# Reading a Nanobody Interface on an Arginine-Rich Peptidase Domain

## The surface and the starting binder

The surface covered here combines a greasy patch of phenylalanine, leucine, isoleucine and proline with a cluster of arginines. It belongs to a Peptidase S24/S26A/S26B/S26C domain-containing protein from Actinomycetes. The binder is a nanobody. Structures and outcomes alike are computed: a model predicts each interface and judges the change in binding, and nothing was measured.

Target sequence: MSLPFGIAVVRGTSMEPTYVEGDRLVVRYTQRVRQGRPHVVHLPDGPDGPRPVAVKRITRRDGGGWWLSSDNPDGTDSRQFGPVGPQAVLGVVLFRLPRHGRISHP

Starting binder sequence: QVQLQESGGGLVQPGGSLRLSCAASGRTSGIILMGWFRQAPGKGREFVASIAVINGDTDYTDSVKGRFTISRDNAKNTMYLQMNNLKPEDTATYYCARLKAVYTDYGYSLYMHWGQGTQVTVSS

A model of the two together, with the target as the first chain:
């Protein structure tokens, strides 16, 4: 049985200061959007070919799709490529794992 | 080596309420998320609700949002699912689950520990 959860590793700077390169995020796989939260999304192809999956904040519904926002103002998001369709949403970020150390115990 | 014991299931009329409990025994090292899943006859197991260990953030599937509330009691090592305004489509076996993260030289691996399940039946 495949797990309904995964770990996304942040690459690049587009979600700074919220997330930095190498951060590990726990993700629930779902196409259901929790508006205002970061999500793992499949971006539209760029001018230089396919883009990988990315972490972006979904800030609002826009027509039949979703508006993506980079927390870093210099990041690429829907300002450049418009909203994405529902099929682009791969999962919702639940929380970031601790940096530099053991998992906290309850 | 987590052992999970559900209780609180039963038969209830539409509109009624139940509170499920999930007691854990053994060490809880590395548990990062706790949650509830359910499985109706002939269907796959589906996510219902979760609560993050580090900060208490909750997550719910849409069909239960506003009706179900996940919570925990750290002193008793127990998780709860308060289910209000129950509907026939909530009929299922409910499983508690814990997500464990194990850090290795190559990063984190995730493992799910499951309870045995408790039956919830919503029928007039």
């Amino acid at each position: 049985m495949s797990l309904p959860f995964g770990i996304a590793v942040v690459r690049g700077t587009s979600m700074e200061p919220t997330y930095v390169e190498g951060d590990r995020l726990v993700v629930r796989y779902t196409q259901r959007v929790r508006q205002g939260r970061p999500h793992v999304v499949h971006l539209p192809d760029g001018p230089d070919g396919p883009r990988p999956v990315a972490v972006k904040r979904i800030t609002r519904r826009d027509g039949g799709g979703w508006w993506l926002s980079s927390d870093n103002p210099d990041g690429t998001d829907s300002r450049q490529f418009g909203p994405v369709g529902p099929q682009a949403v791969l999962g919702v970020v639940l929380f970031r794992l601790p940096r530099h150390g053991r998992i906290s115990h309850p | 080596q987590v052992q999970l014991q559900e209780s609180g299931g039963g038969l209830v009329q539409p509109g009624g309420s139940l509170r499920l409990s999930c007691a854990a025994s053994g060490r809880t090292s590395g548990i990062i998320l706790m949650g509830w899943f359910r499985q109706a006859p002939g269907k796959g197991r589906e996510f219902v609700a979760s609560i993050a260990v580090i900060n208490g953030d909750t997550d719910y599937t849409d069909s239960v949002k506003g009706r179900f509330t996940i919570s925990r009691d750290n002193a008793k090592n127990t998780m709860y699912l308060q289910m209000n305004n129950l509907k026939p489509e909530d009929t299922a076996t409910y499983y508690c689950a814990r997500l464990k993260a194990v850090y290795t030289d190559y990063g984190y691996s995730l493992y799910m520990h499951w309870g045995q399940g408790t039956q919830v039946t919503v029928s007039s």

Residues are numbered sequentially along each chain, not by an antibody scheme. In the starting model, binder residues Ile32, Leu33, Phe37, Leu110 and Met112 covered the greasy patch around target Phe5 and Phe95. Binder Asp59 paired with target Arg28 and Arg34, and binder Asp62 with target Arg32. Binder Lys65 sat near Arg34, like charge facing like.

## Round 1: lysine 29, tyrosine 57, phenylalanine 107, lysine 108

This round changed serine 29 to lysine in CDR1, aspartate 57 to tyrosine in CDR2, and glycine 107 to phenylalanine and tyrosine 108 to lysine in CDR3. The predicted effect was strongly negative, so the parent sequence stayed. There, Tyr108 had lain against target Ile7, Arg24, Leu97 and Ile103, while the other three sites touched the target weakly or not at all. The mutant could not be placed reliably, so its contacts cannot be read. Lysine 108 may have hurt by bringing positive charge towards Arg24, but the mutations were not separated.

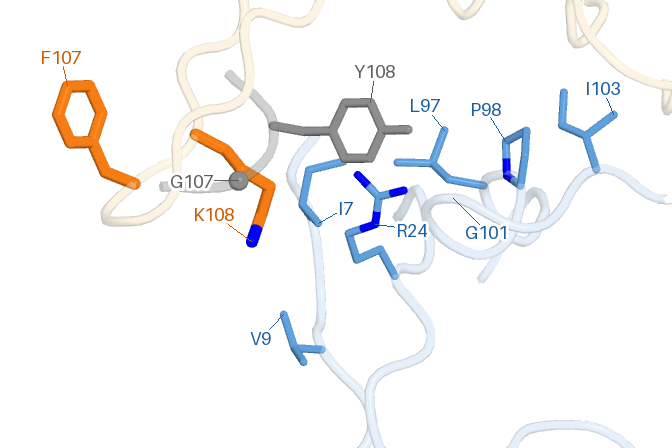
Tyrosine 108 to lysine and glycine 107 to phenylalanine, old side chains gray and new ones orange, near target Arg24, Leu97 and Ile103 in blue. Throughout, dashed lines are the polar contacts of just the one model drawn; some don't hold up in repeat predictions, and the text doesn't count them.

## Round 2: aspartate 29, aspartate 104

Serine 29 to aspartate in CDR1 was joined by threonine 104 to aspartate in CDR3. The predicted effect was neutral, and neither mutation was carried forward. Residue 29 grazed target His105 before and after, and residue 104 had no lasting contact in either form. Framework Arg45 of the binder gained contact with target Met1, without visible benefit. Both mutated sites probably lie too far out to matter much.

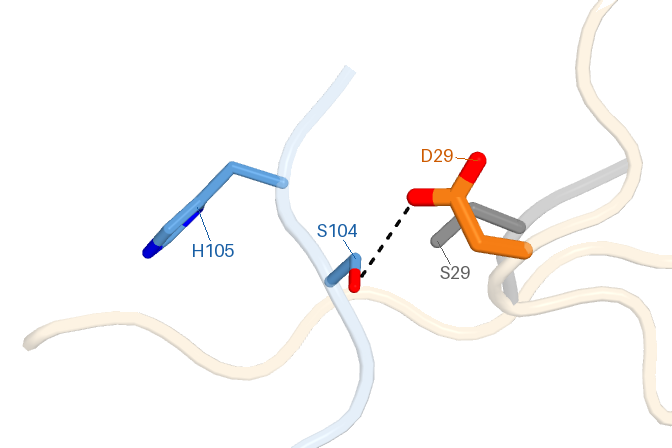
Serine 29 to aspartate, beside target Ser104 and His105.

## Round 3: aspartate 29, valine 52, lysine 111, leucine 112

Here serine 29 to aspartate was combined with alanine 52 to valine in CDR2, and tyrosine 111 to lysine and methionine 112 to leucine in CDR3. The predicted effect was negative, and the parent sequence stayed. Val52 still met target Phe95, and Leu112 kept Leu3, Pro4 and Phe5. Residue 111 had no steady contact either way. Elsewhere, binder Leu33 lost Leu94 and binder Ile54 lost Pro98. That loss of greasy contact may explain the result, though not which mutation caused it.

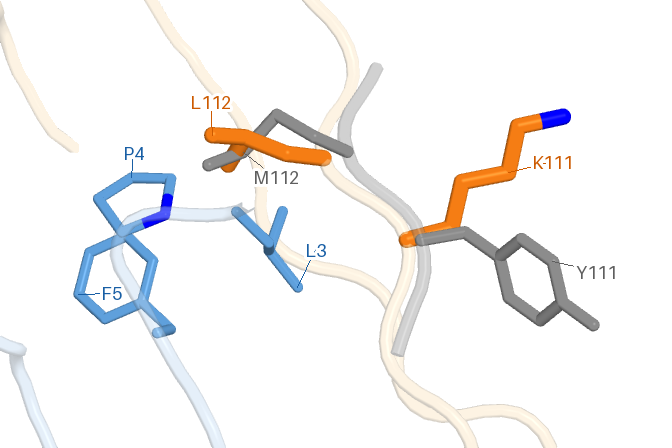
Methionine 112 to leucine and tyrosine 111 to lysine, with target Leu3, Pro4 and Phe5.

## Round 4: valine 32, glutamate 107

Isoleucine 32 to valine in CDR1 was paired with glycine 107 to glutamate in CDR3. The predicted effect was positive, and this design became the parent sequence. Val32 kept target Phe95 and Leu97 but released Ile103, and Glu107 showed no steady contact. Binder Arg45 gained Met1, and the Tyr108 side chain gained a hydrogen bond to the backbone of target Pro98. That added polar contact may account for the gain, but the two mutations were not tested apart.

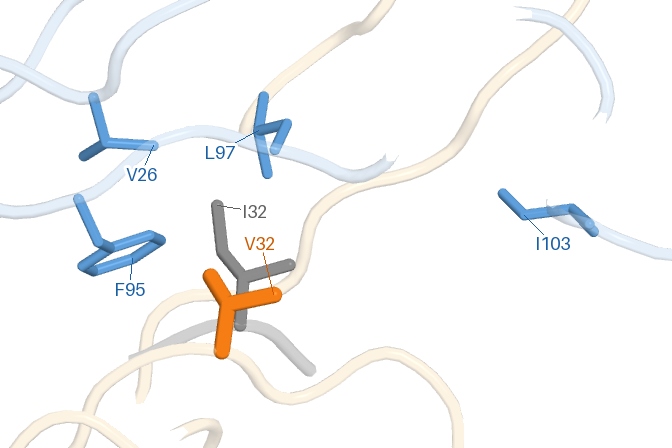
Isoleucine 32 to valine, facing target Phe95, Leu97 and Ile103.

## Round 5: aspartate 29, valine 52, aspartate 55, leucine 112

Serine 29 to aspartate, alanine 52 to valine and methionine 112 to leucine returned, now with asparagine 55 to aspartate in CDR2. The predicted effect was positive, and all four mutations passed into the new parent sequence. Residues 29 and 55 still lacked steady contacts, Val52 held Phe95, and Leu112 added Pro4 to Leu3 and Phe5. Unmutated binder residues changed more: Asp57 gained a salt bridge with Arg34, Asp59 gained one with Arg32, and Lys65 no longer crowded Arg34. Better charge pairing is a plausible reason, with credit shared among the four.

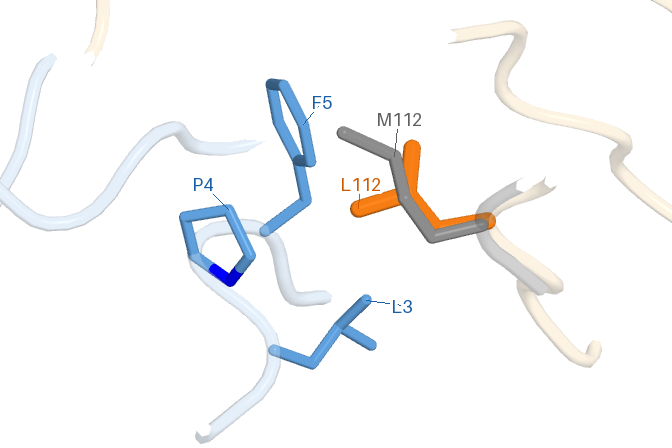
Methionine 112 to leucine, against target Leu3, Pro4 and Phe5.

## Round 6: tryptophan 33, glutamate 59, methionine 101, leucine 108

The mutations were leucine 33 to tryptophan in CDR1, aspartate 59 to glutamate in CDR2, and alanine 101 to methionine and tyrosine 108 to leucine in CDR3. The predicted effect was strongly negative, and the parent sequence stayed. Trp33 lost target Phe95, and Glu59 lost its salt bridge with Arg34 but kept those with Arg28 and Arg32. Met101 settled on Leu97. Leu108 met Ile7 and Leu97 but lost Arg24 and the hydrogen bond to Pro98, which leucine's side chain cannot make. Binder Phe37 also left Pro4 and Phe5.

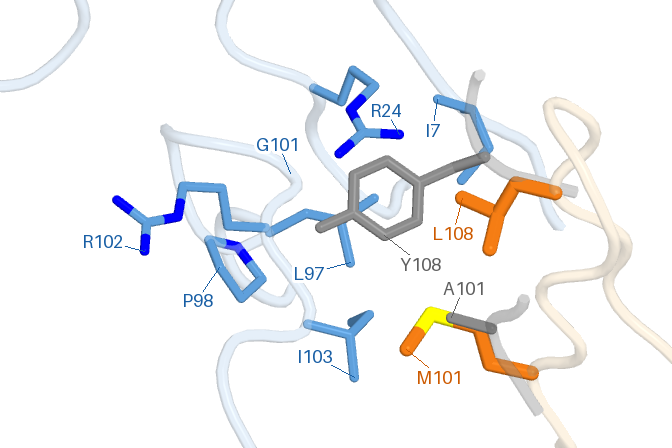
Tyrosine 108 to leucine and alanine 101 to methionine, near target Ile7, Arg24, Leu97 and Pro98.

## Round 7: leucine 52, isoleucine 53, lysine 108, phenylalanine 112

Valine 52 to leucine and valine 53 to isoleucine in CDR2 joined tyrosine 108 to lysine and leucine 112 to phenylalanine in CDR3. The predicted effect was strongly negative, and the parent sequence stayed. In it, Val52 met target Phe95, Val53 grazed Pro106, Tyr108 held Arg24 and Pro98, and Leu112 covered Leu3, Pro4 and Phe5. No trustworthy placement emerged for the mutant. Positive charge near Arg24 may again have contributed.

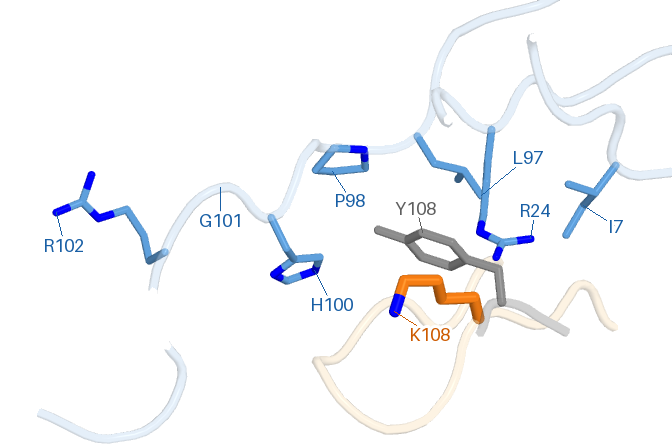
Tyrosine 108 to lysine, near target Arg24, Leu97 and Pro98.

## Round 8: leucine 32, lysine 54, glycine 101, lysine 111

Valine 32 to leucine in CDR1 and isoleucine 54 to lysine in CDR2 were made with alanine 101 to glycine and tyrosine 111 to lysine in CDR3. The predicted effect was strongly negative, and the parent sequence stayed. Leu32 kept target Phe95 but lost Ile103, and Gly101 lost its predecessor's light touch on Leu97 and Ile103. Residues 54 and 111 made no steady contact in either form. Binder Tyr108 lost Arg24 and its bond to Pro98. Two added lysines may simply suit an arginine-rich surface poorly.

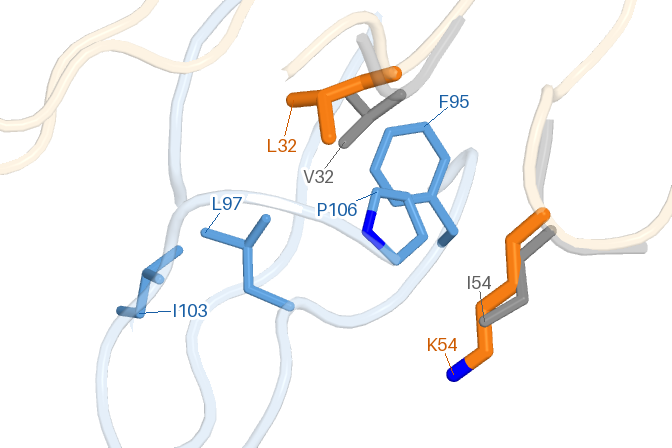
Valine 32 to leucine and isoleucine 54 to lysine, near target Phe95, Ile103 and Pro106.

## Round 9: tryptophan 101, glutamine 106, leucine 108, valine 112

Four CDR3 mutations came together: alanine 101 to tryptophan, tyrosine 106 to glutamine, tyrosine 108 to leucine and leucine 112 to valine. The predicted effect was strongly negative, and the parent sequence stayed. Trp101 gained target Ile7, Val26, Phe95 and Leu97, yet the binder shifted. Residue 106 lost its backbone hydrogen bond to Arg24, Leu108 lost the bond to Pro98, and Val112 only grazed Leu3. Tryptophan's bulk may have forced the shift at the expense of established contacts.

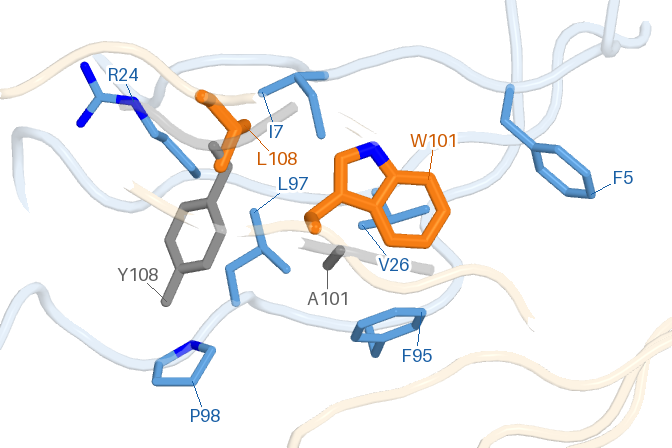
Tyrosine 108 to leucine and alanine 101 to tryptophan, near target Ile7, Val26, Phe95 and Leu97.

## Round 10: phenylalanine 99, alanine 106

Both mutations fell in CDR3: leucine 99 to phenylalanine and tyrosine 106 to alanine. The predicted effect was strongly negative, and the parent sequence stayed. Phe99 still met target Phe5, but residue 106 lost its backbone hydrogen bond to Arg24. Nearby, binder Leu110 lost Phe5 and Gly6, and Leu112 lost Pro4. The larger ring at 99 may have crowded these neighbors.

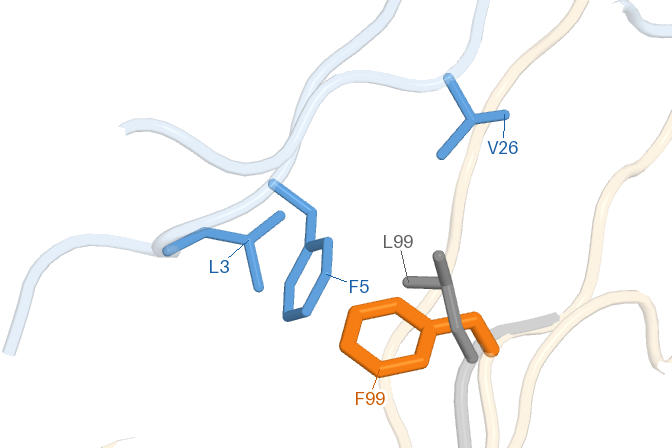
Leucine 99 to phenylalanine, beside target Leu3, Phe5 and Val26.

## Round 11: phenylalanine 32, tryptophan 33, methionine 101, isoleucine 108

Valine 32 to phenylalanine and leucine 33 to tryptophan in CDR1 accompanied alanine 101 to methionine and tyrosine 108 to isoleucine in CDR3. The predicted effect was strongly negative, and the parent sequence stayed. The binder shifted. Phe32 lost target Ile103, Trp33 traded Phe95 for Leu3, and Met101 gained Phe95 and Leu97. Ile108 kept only Arg24; its side chain cannot replace tyrosine's hydrogen bond. Binder Asp55 gained a salt bridge with Arg37, but Asp59 lost Arg34.

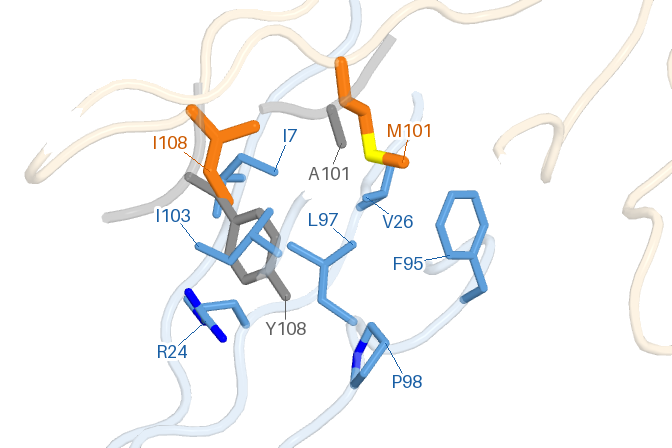
Tyrosine 108 to isoleucine and alanine 101 to methionine, near target Arg24, Phe95, Leu97 and Pro98.

## Round 12: asparagine 99, histidine 103

In CDR3, leucine 99 became asparagine and tyrosine 103 became histidine. The predicted effect was strongly negative, and the parent sequence stayed. Its Leu99 had met target Phe5, and its Tyr103 had covered His100 and Gly101. The mutant had no dependable placement. A polar asparagine is probably a poor partner for Phe5.

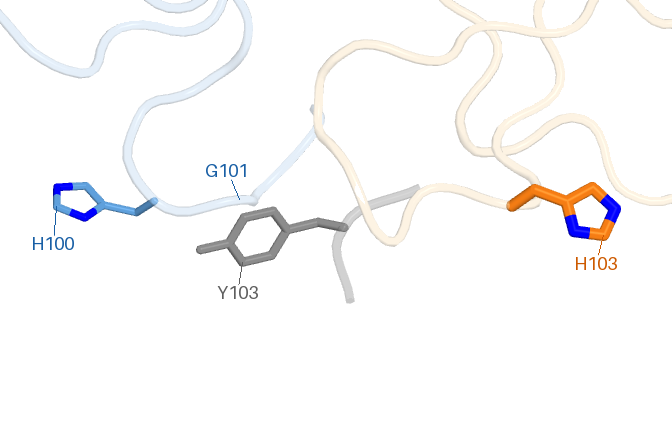
Tyrosine 103 to histidine, laid onto the parent pose near target His100 and Gly101.

## Round 13: arginine 103, phenylalanine 110

Two more CDR3 sites changed: tyrosine 103 to arginine and leucine 110 to phenylalanine. The predicted effect was strongly negative, and the parent sequence stayed. Leu110 had rested on target Phe5, Gly6 and Ile7, and Tyr103 on His100 and Gly101. Again the mutant's position was too uncertain to interpret. Arginine may have added unwelcome positive charge.

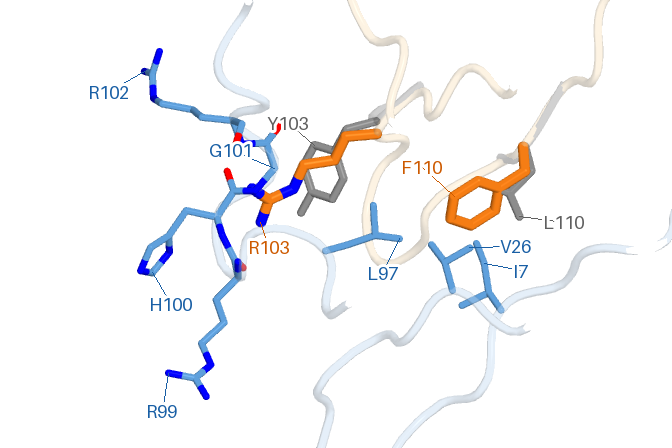
Leucine 110 to phenylalanine and tyrosine 103 to arginine, laid onto the parent pose near target Ile7, His100 and Gly101.

## Round 14: valine 103, leucine 106

Tyrosine 103 to valine and tyrosine 106 to leucine were tested together in CDR3. The predicted effect was strongly negative, and the parent sequence stayed. Val103 lost target His100 and Gly101, probably because it is much smaller than tyrosine. Leu106 grazed Arg24 and His100 but lost the backbone hydrogen bond to Arg24.

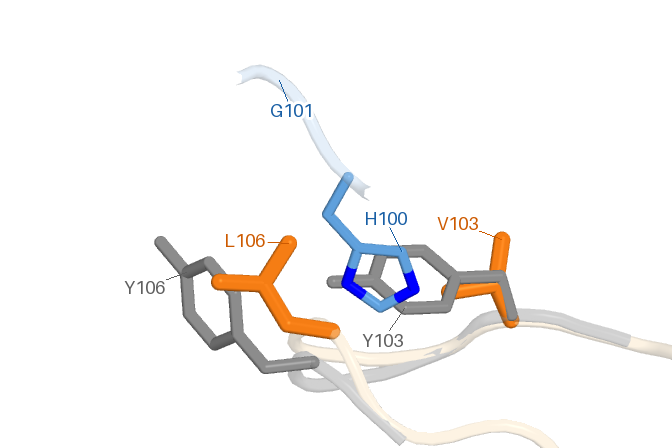
Tyrosine 103 to valine and tyrosine 106 to leucine, near target His100 and Gly101.

## Round 15: serine 29, leucine 32, tryptophan 57, aspartate 107

Aspartate 29 to serine and valine 32 to leucine in CDR1 joined aspartate 57 to tryptophan in CDR2 and glutamate 107 to aspartate in CDR3. The predicted effect was strongly negative, and the parent sequence stayed. Trp57 packed against target Arg34, Val92 and Leu94, but an uncharged ring cannot replace aspartate's salt bridges with Arg34 and Arg37. Leu32 lost Ile103, while Asp107 preserved the salt bridge that Glu107 had made with Arg24. The binder shifted, and residue 29 touched nothing steadily.

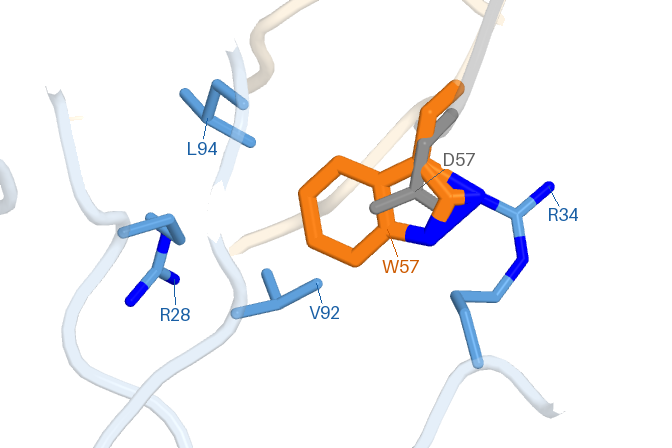
Aspartate 57 to tryptophan, with the old binder laid onto the new pose near target Arg34, Val92 and Leu94.

## Round 16: tryptophan 32, threonine 103

Valine 32 to tryptophan in CDR1 was paired with tyrosine 103 to threonine in CDR3. The predicted effect was strongly negative, and the parent sequence stayed. Trp32 reached target Phe95, Leu97 and Pro98 but lost Ile103, and Thr103 lost His100 and Gly101. Binder Asp59 also lost Arg34, and Leu112 lost Pro4. The large ring may have disturbed this neighboring network.

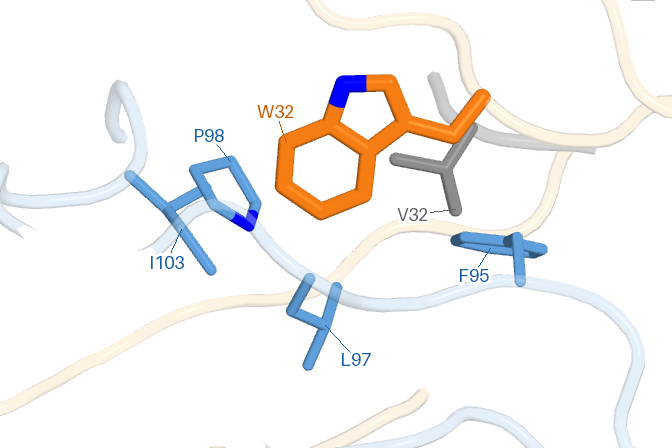
Valine 32 to tryptophan, near target Phe95, Leu97, Pro98 and Ile103.

## Round 17: threonine 57, lysine 99, glutamate 103, arginine 106

Aspartate 57 to threonine in CDR2 was combined with leucine 99 to lysine, tyrosine 103 to glutamate and tyrosine 106 to arginine in CDR3. The predicted effect was strongly negative, and the parent sequence stayed. The parent had salt bridges from Asp57 to target Arg34 and Arg37, and Leu99 on Phe5. The mutant gave no reliable placement. Losing one acid while adding two basic residues probably suits the arginines badly.

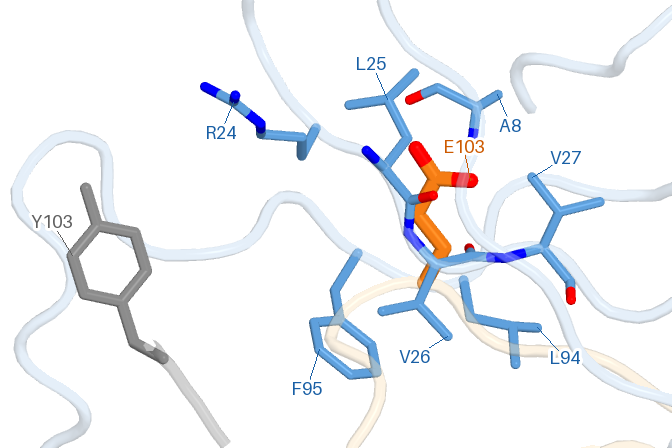
Tyrosine 103 to glutamate, laid onto the parent pose near target Arg24, Val26 and Phe95.

## The best design

The overall best is the parent sequence established in round 5. Its predicted binding is far better than the starting design's, and its modelled interface is moderately confident.

Final binder sequence: QVQLQESGGGLVQPGGSLRLSCAASGRTDGIVLMGWFRQAPGKGREFVASIVVIDGDTDYTDSVKGRFTISRDNAKNTMYLQMNNLKPEDTATYYCARLKAVYTDYEYSLYLHWGQGTQVTVSS

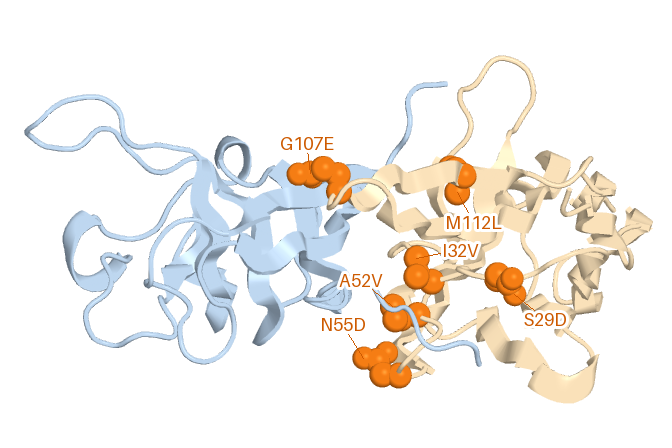
The whole final complex, target pale blue and binder pale orange, with the side chains that differ from the start as orange spheres.

## What this target wants from a binder

The predictions favor compact, greasy side chains against the target's hydrophobic patch: valine at 32 and 52, and leucine at 33, 99, 110 and 112. Larger aromatic replacements at these sites appeared only in designs that fared much worse, even where they gained contacts. Every such design carried other mutations, so the lesson is strong as a pattern but not proven site by site.

Around target Arg28, Arg32, Arg34 and Arg37, the predictions favor acids, with aspartate at 57, 59 and 62. Glutamate 107 pairs with Arg24; aspartate kept that pairing, though in a design that fared badly. Added lysine or arginine is best avoided near this surface.

Tyrosine 108 appears to need both its ring and its hydrogen bond to Pro98, since lysine, leucine and isoleucine all accompanied large losses. Tyrosine 103 covers His100 and Gly101, and none of its replacements was predicted to do well. Tyrosine 106 contributes through its backbone, so why its side chain should matter remains unclear. Alanine 101 is best left small but not reduced to glycine, again with the caution that no mutation there was tested alone.